Target: head decoration protein from Hyphomicrobiales, with the sequence MPNPVILEGRYPSDWLKAVSHVSGFSYEEVIVASGAGKVQTGTVLGQVTATGKFKPVTVAATDGSQVAKGILLNTVDATGADAPAVIVAREAIVVMQGLLYGADVDTPAERLAVQNALRALNPPILAREGA

Starting minibinder: SEKEREKRFRKAIRKLLKKVRKKGGLTKKLIKELRELVKEYKKKFSRRMIIFIFVDELIKMEEKYFDEIINLVLKYLKEKDD

Backbone model:
Amino acid sequence: MPNPVILEGRYPSDWLKAVSHVSGFSYEEVIVASGAGKVQTGTVLGQVTATGKFKPVTVAATDGSQVAKGILLNTVDATGADAPAVIVAREAIVVMQGLLYGADVDTPAERLAVQNALRALNPPILAREGA
Amino acid sequence: SEKEREKRFRKAIRKLLKKVRKKGGLTKKLIKELRELVKEYKKKFSRRMIIFIFVDELIKMEEKYFDEIINLVLKYLKEKDD
């Protein structure tokens, strides 16, 4: 059997095409909440209002994580503990097809809605096809 | 100047990344070098700038150990200085 393509080798360049010209403006240091599991670079994240911690967008949630707030930059394992991380929080251009979503975001319409929420950030994160 | 300090920092990061690539990973010695580099430059740049510069250089070099290096950088930025 030939070796399969291993997604574990994902890089930010697979999805991140441009950030603010102002050094560091697009990035935020955050906490990915314990229980989020292994979260890969390019996963769209929402923020739990009560704790301020991040997890993959969960459309069915009512805790604030249903609203996209950023995109994970460095892959982390938050299975058993909170994990410090960097996100792209604003002013960026990303490749639409390079974004990852949690299992709860599993239709094209839901993915489009998440992309539109990113566009509503200030300054926005713009998801572009094939860019 | 600030531009000269940034150039030196970027050059130091690239030198470290070339060693990581040559060794095929972060050896114990290279982890220590990374820690010393972060400690040196946290006195010269904001936390945000250090993160940005590391992220920028790691992406430009398509560094395989991006996640491990950033996780260590975040750790070392939190360490109390002597």

All structures and outcomes here are computed predictions, and none has been checked by experiment.

## Round 1

Mutating the binder from V to N at position 55 is predicted to be deleterious. Both side chains lie against target Y27 and L73, so the likely cost is placing a polar amide on a largely hydrophobic patch. The starting design remains the current lead.

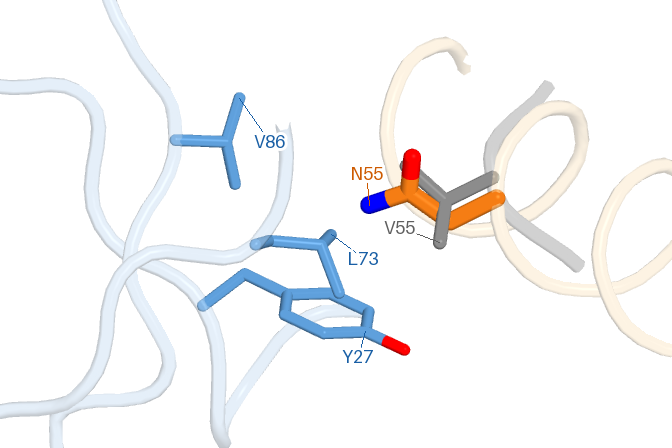
V to N at position 55, with the old side chain in gray, the new one in orange and target Y27, L73 and V86 in blue. The close-ups each come from a single predicted structure, whose polar contacts are dashed; some don't hold up in repeat predictions, and the text doesn't count them.

## Round 2

With R to Y at position 48, the modelled interaction gets weaker. Arginine hydrogen-bonds to the target backbone at G24 and Y27 and forms a salt bridge with E28. Tyrosine only grazes target S23 and G24, suggesting that its ring cannot replace those polar links.

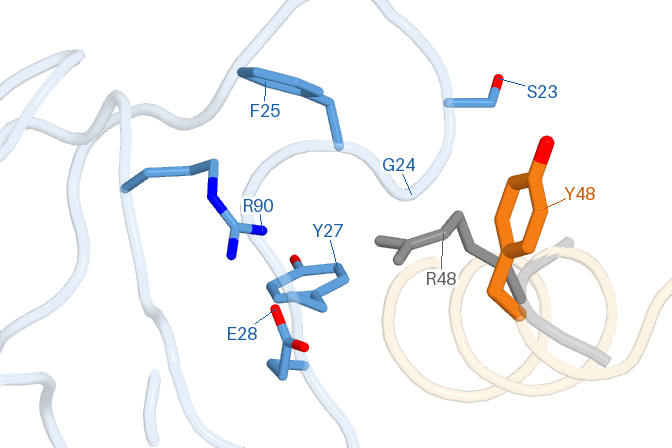
R to Y at position 48, near target S23, G24, Y27 and E28.

## Round 3

F to L at position 52 underperforms in silico. Leucine still meets target G24 and Y27 but no longer reaches S23. That loss may contribute, and a new hydrogen bond from binder N71 to the target T75 backbone does not rescue the variant.

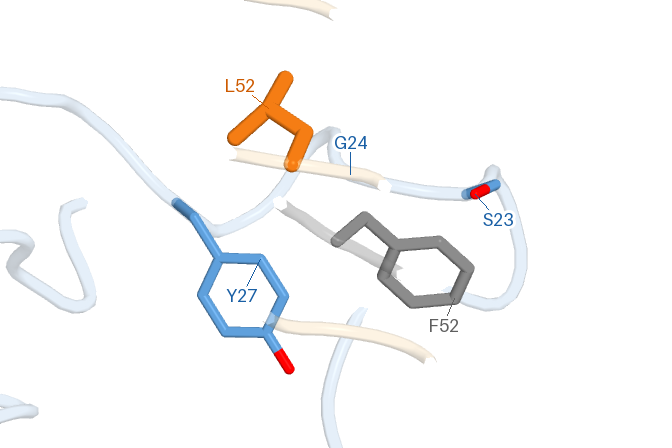
F to L at position 52, beside target S23, G24 and Y27.

## Round 4

D to L at position 67 is predicted to impair binding. Leucine stays against target N74 and T75, but its side chain cannot make the hydrogen bond to the T75 backbone. This loss appears to outweigh new contacts between binder E63 and target Y11 and S13.

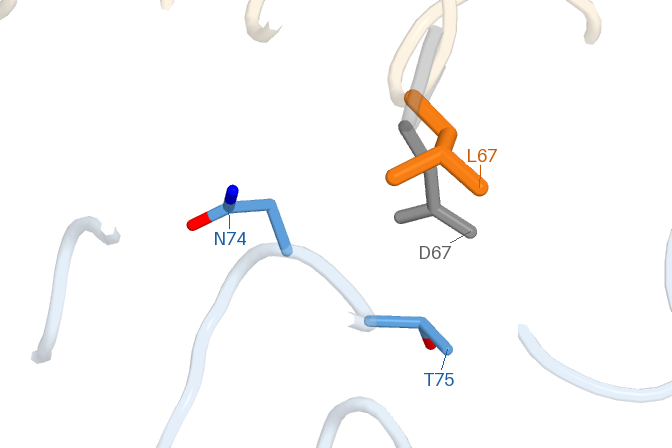
D to L at position 67, beside target N74 and T75.

## Round 5

R to H at position 48 is predicted to be neutral and is not carried forward. Histidine keeps the hydrogen bond to the target G24 backbone, while giving up the one to Y27 and the E28 salt bridge. A backbone link may be enough, and removing a positive charge near target R90 could offset the losses.

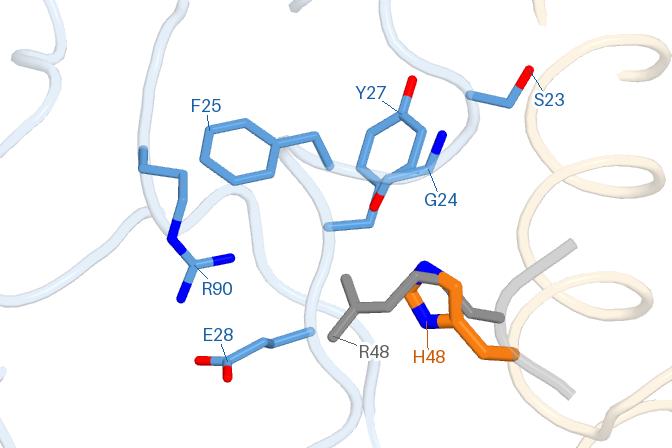
R to H at position 48, near target G24, Y27, E28 and R90.

## Round 6

F to T at position 52 outperforms the starting design in silico and becomes the current lead. Threonine retains contact with target S23 and G24. The ring's contact with target Y27 disappears, and binder D56 now hydrogen-bonds to that tyrosine. Given the leucine result, a small polar side chain may suit this spot better than an aliphatic one.

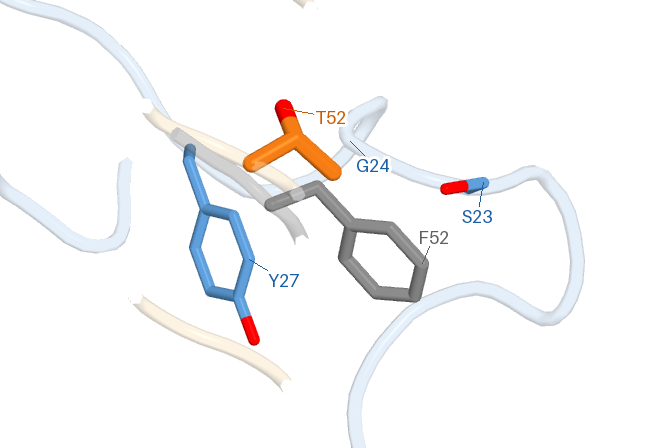
F to T at position 52, beside target S23, G24 and Y27.

## Round 7

R to M at position 47 is predicted to be harmful. Arginine rests against target E29 and forms a salt bridge with it, whereas uncharged methionine makes only glancing contact. The missing charge pair is the likely cause, although the bond between binder D56 and target Y27 also goes.

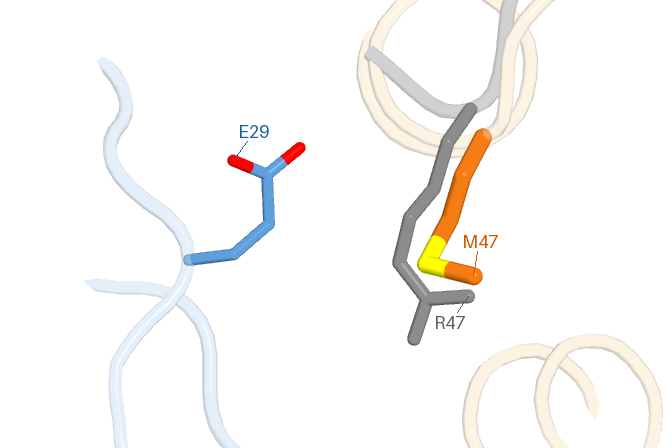
R to M at position 47, opposite target E29.

## Round 8

This round combines K to W at position 64, Y to I at position 65, D to I at position 67 and I to N at position 70. The modelled interaction gets much weaker.

Binder position 64 trades target L7 and Y11 for I6, and position 65 has no lasting contact in either form. Binder I67 loses the hydrogen bonding to target T75 and the contact with N74. Binder N70 adds a hydrogen bond to N74, and the binder loop gains contacts with target R10 and Y11. The loss at T75 echoes round 4, but no single mutation can be blamed.

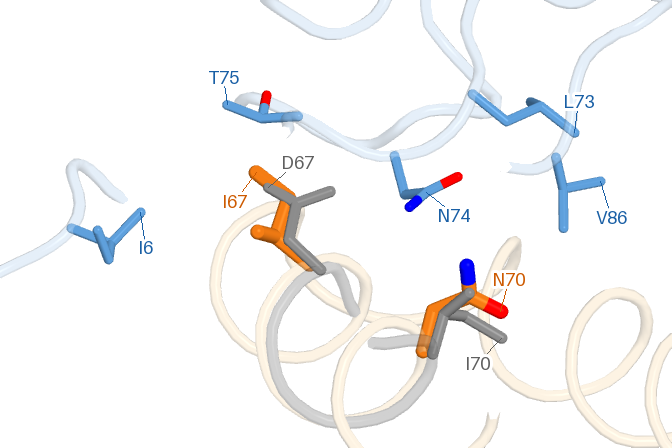
D to I at position 67 and I to N at position 70, near target L73, N74 and T75.

## Round 9

V to I at position 55 is predicted to be harmless, leaving the current lead unchanged. Isoleucine covers target Y27 and L73 as valine does. Binder I51 loses touch with target E29 and V86, and binder D56 loses its bond to Y27, without evident net cost.

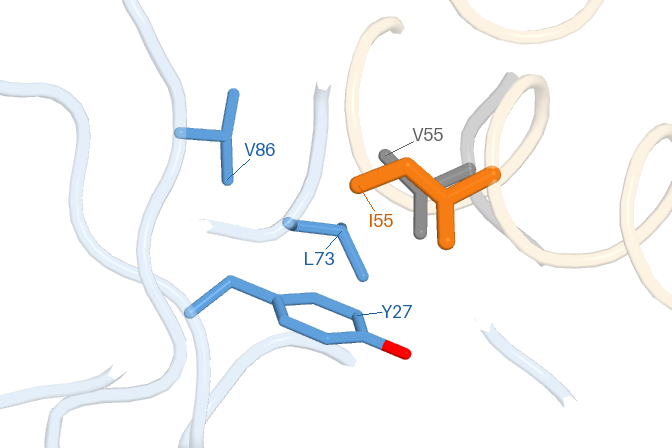
V to I at position 55, facing target Y27, L73 and V86.

## Round 10

R to E at position 47 underperforms in silico. The salt bridge with target E29 gives way to neighbouring negative charges. Binder K78 pairs with E29 instead but apparently cannot compensate. Together with the methionine result, this argues for a positive charge at position 47.

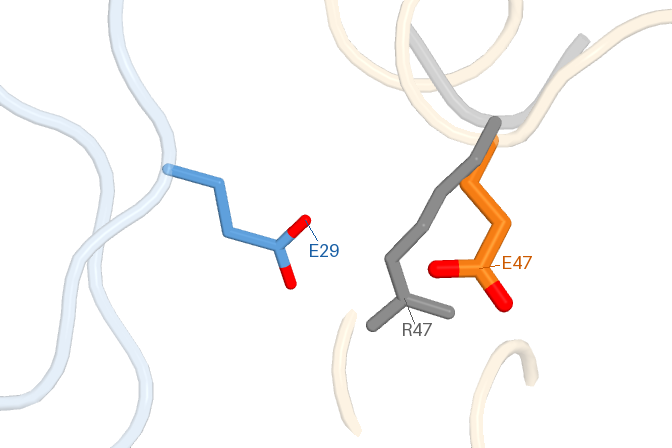
R to E at position 47, opposite target E29.

## Round 11

After V to M at position 55, the modelled interaction gets weaker. Methionine keeps target Y27 and L73 and also reaches V86, so the contacts do not explain the decline. A long, flexible side chain may fit less comfortably than a compact one.

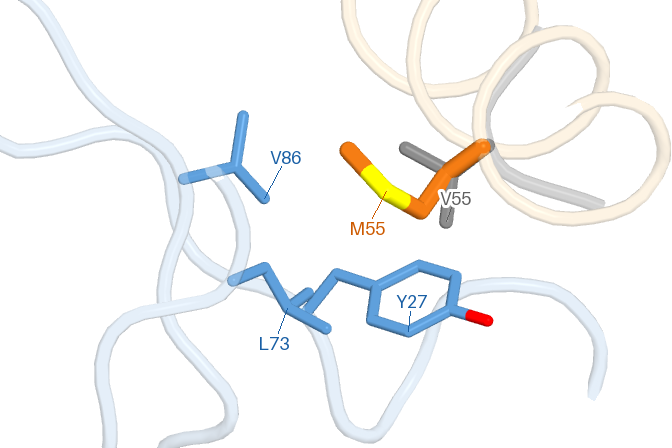
V to M at position 55, facing target Y27, L73 and V86.

## Round 12

R to K at position 48 is predicted to be neutral and is not retained. Lysine preserves the hydrogen bonds to the target backbone at G24 and Y27, with neither the E28 salt bridge nor the close approach to R90. As with histidine, backbone bonding seems to matter more than the salt bridge.

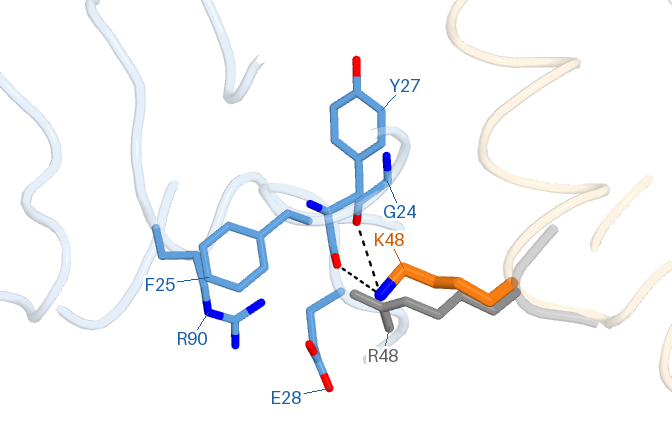
R to K at position 48, near target G24, Y27, E28 and R90.

## Round 13

I to S at position 70 is predicted to be beneficial and joins T52 in the current lead. Either side chain touches target N74, so the local contact offers no explanation. Binder E63 replaces K64 against target Y11 and hydrogen-bonds to target S13, while binder D67 loses contact with N74. The benefit may come indirectly from this rearrangement.

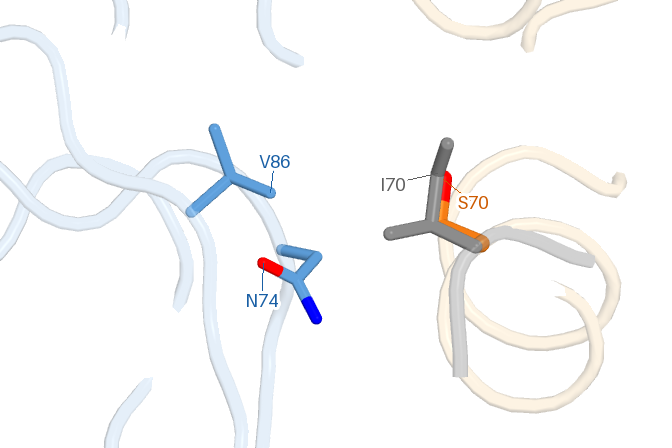
I to S at position 70, near target N74 and V86.

## Round 14

The mutations are V to I at position 55, D to Q at position 67, N to W at position 71 and L to R at position 74. Together they are predicted to impair binding severely.

Binder I55 extends its contact to target L73 and V86. Binder Q67 still bonds to target T75, though no longer to its backbone, and W71 gives up the hydrogen bonds to target N74 and T75. Binder L74 sits against target E29, P84, A85 and V86, a mostly nonpolar surface that arginine only skims. Any of these losses could contribute, whereas I55 alone is neutral in round 9.

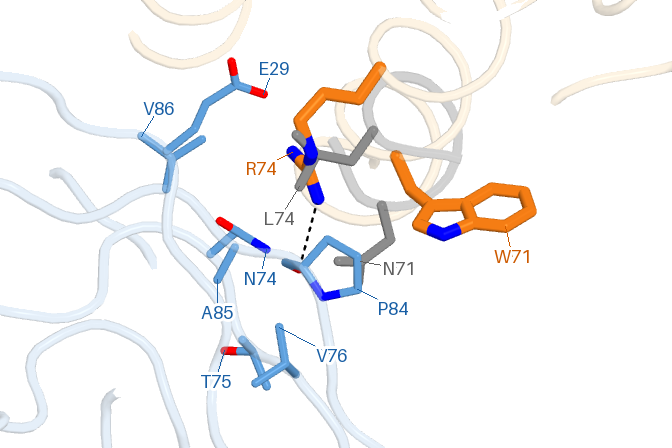
L to R at position 74 and N to W at position 71, near target E29, N74, T75, P84 and V86.

## Round 15

This variant carries V to I at position 55, I to L at position 59, D to S at position 67 and S to I at position 70. It is predicted to improve binding and becomes the current lead.

Binder I55 adds target L73 to its contact with Y27, L59 stays on target P12, and the restored I70 stays on target N74. Binder S67 keeps the bond to the target T75 backbone and regains contact with N74. Elsewhere, binder K64 returns to target Y11, while binder R48, I51 and T52 let go of target E28, V86 and Y27, respectively. The gain belongs to the set, since no variant isolates its source.

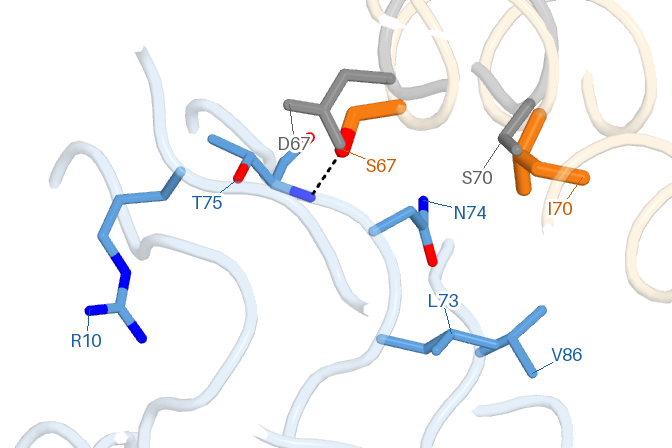
D to S at position 67 and S to I at position 70, near target L73, N74 and T75.

## Round 16

T to I at position 52, E to P at position 63, N to G at position 71 and L to F at position 74 are jointly predicted to be deleterious. Contacts at positions 52 and 63 hardly change, and binder F74 keeps target P84, A85 and V86 while adding E29. The clearest loss is at binder G71, which no longer bonds to target N74 and T75. Glycine may also loosen the helix, though its effect is not isolated.

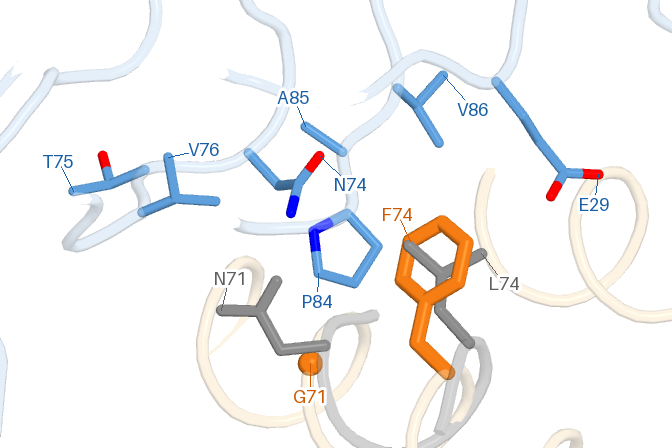
L to F at position 74 and N to G at position 71, near target E29, N74, T75, P84 and V86.

## Round 17

With I to W at position 55, E to W at position 63, K to L at position 64 and F to A at position 66, the design underperforms in silico by a wide margin. Binder A66 loses the ring's contacts with target P12, L73 and N74, and the bulky W55 spreads across those same residues. Positions 63 and 64 remain near target Y11, and binder D56 gains bonds to target S23 and Y27. Removal of F66 and crowding by W55 are both plausible causes.

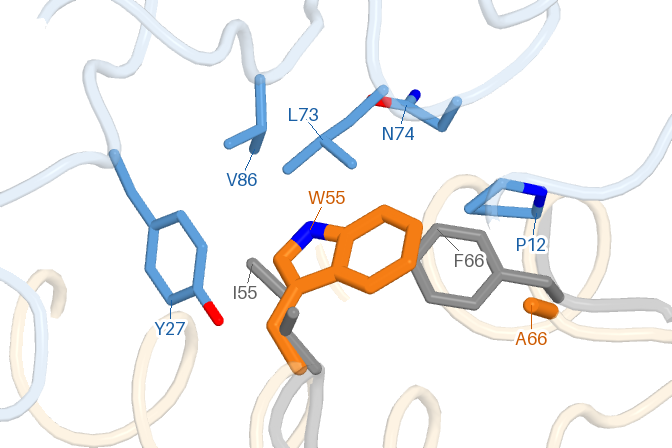
I to W at position 55 and F to A at position 66, facing target P12, Y27, L73, N74 and V86.

## Round 18

R to K at position 48, I to A at position 55, E to K at position 62 and K to P at position 80 are together predicted to be neutral, so the current lead stands. Binder K48 keeps the bond to the target Y27 backbone, and A55 touches Y27 but loses L73. Binder K62 only brushes target S13, and position 80 stays out of the interface. New contacts from binder T52 and D56 to target Y27, and from binder L59 to target L16, may compensate for the smaller alanine.

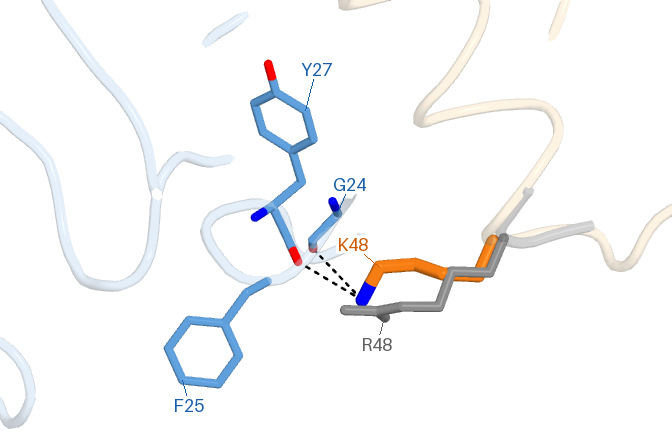
R to K at position 48, near target G24, F25 and Y27.

## Round 19

I to M at position 70 leaves the modelled interaction about as strong and is not adopted. Both residues lie against target N74. Binder E63 gains contacts with target Y11 and S13, as in rounds 4 and 13, but the differing outcomes suggest that these contacts alone are not decisive.

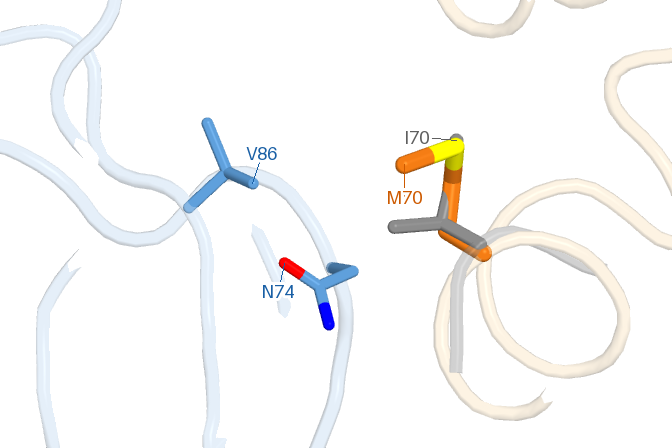
I to M at position 70, near target N74 and V86.

## The design and its interface

The best design overall comes from round 15: SEKEREKRFRKAIRKLLKKVRKKGGLTKKLIKELRELVKEYKKKFSRRMIITIFIDELLKMEEKYFSEIINLVLKYLKEKDD

It differs from the start by F to T at position 52, V to I at position 55, I to L at position 59 and D to S at position 67. It far outperforms the start in silico, and its interface is predicted with confidence.

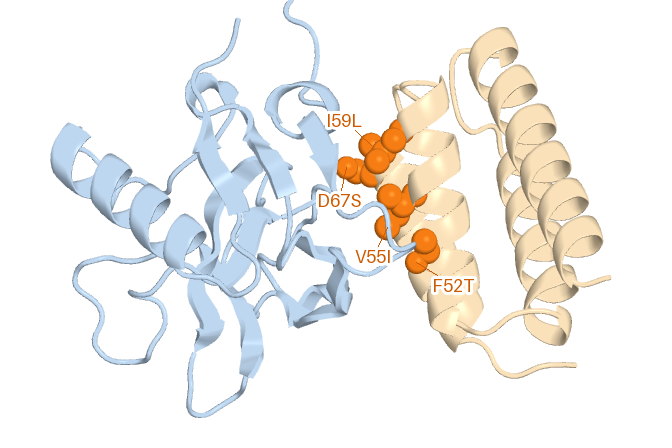
The whole final complex, with the target in pale blue, the binder in pale orange and side chains that differ from the start as orange spheres.

On the binder's third helix, the predictions favor a positive charge at position 47, where arginine pairs with target E29. Position 48 suits a donor that reaches the target backbone at G24 or Y27, with R, K and H all serving. Small, polar threonine is preferred at position 52, and compact V or I at position 55 against target Y27 and L73. Binder I51 and L59 add aliphatic contacts with target E29 and P12, respectively.

On the fourth helix, the predictions favor a short polar residue at position 67, such as S or D, that bonds to the target T75 backbone. Position 70 accepts I, M or S, depending on context. Combined mutations give less direct support for aromatic F66 against target P12, L73 and N74, for the N71 amide bonding to target N74 and T75, and for hydrophobic L74 on target P84, A85 and V86.

The predictions disfavor M or E at binder position 47, Y at 48, L at 52, polar or oversized residues at 55 and hydrophobic residues at 67, as well as combinations that strip away the contacts of binder F66, N71 or L74.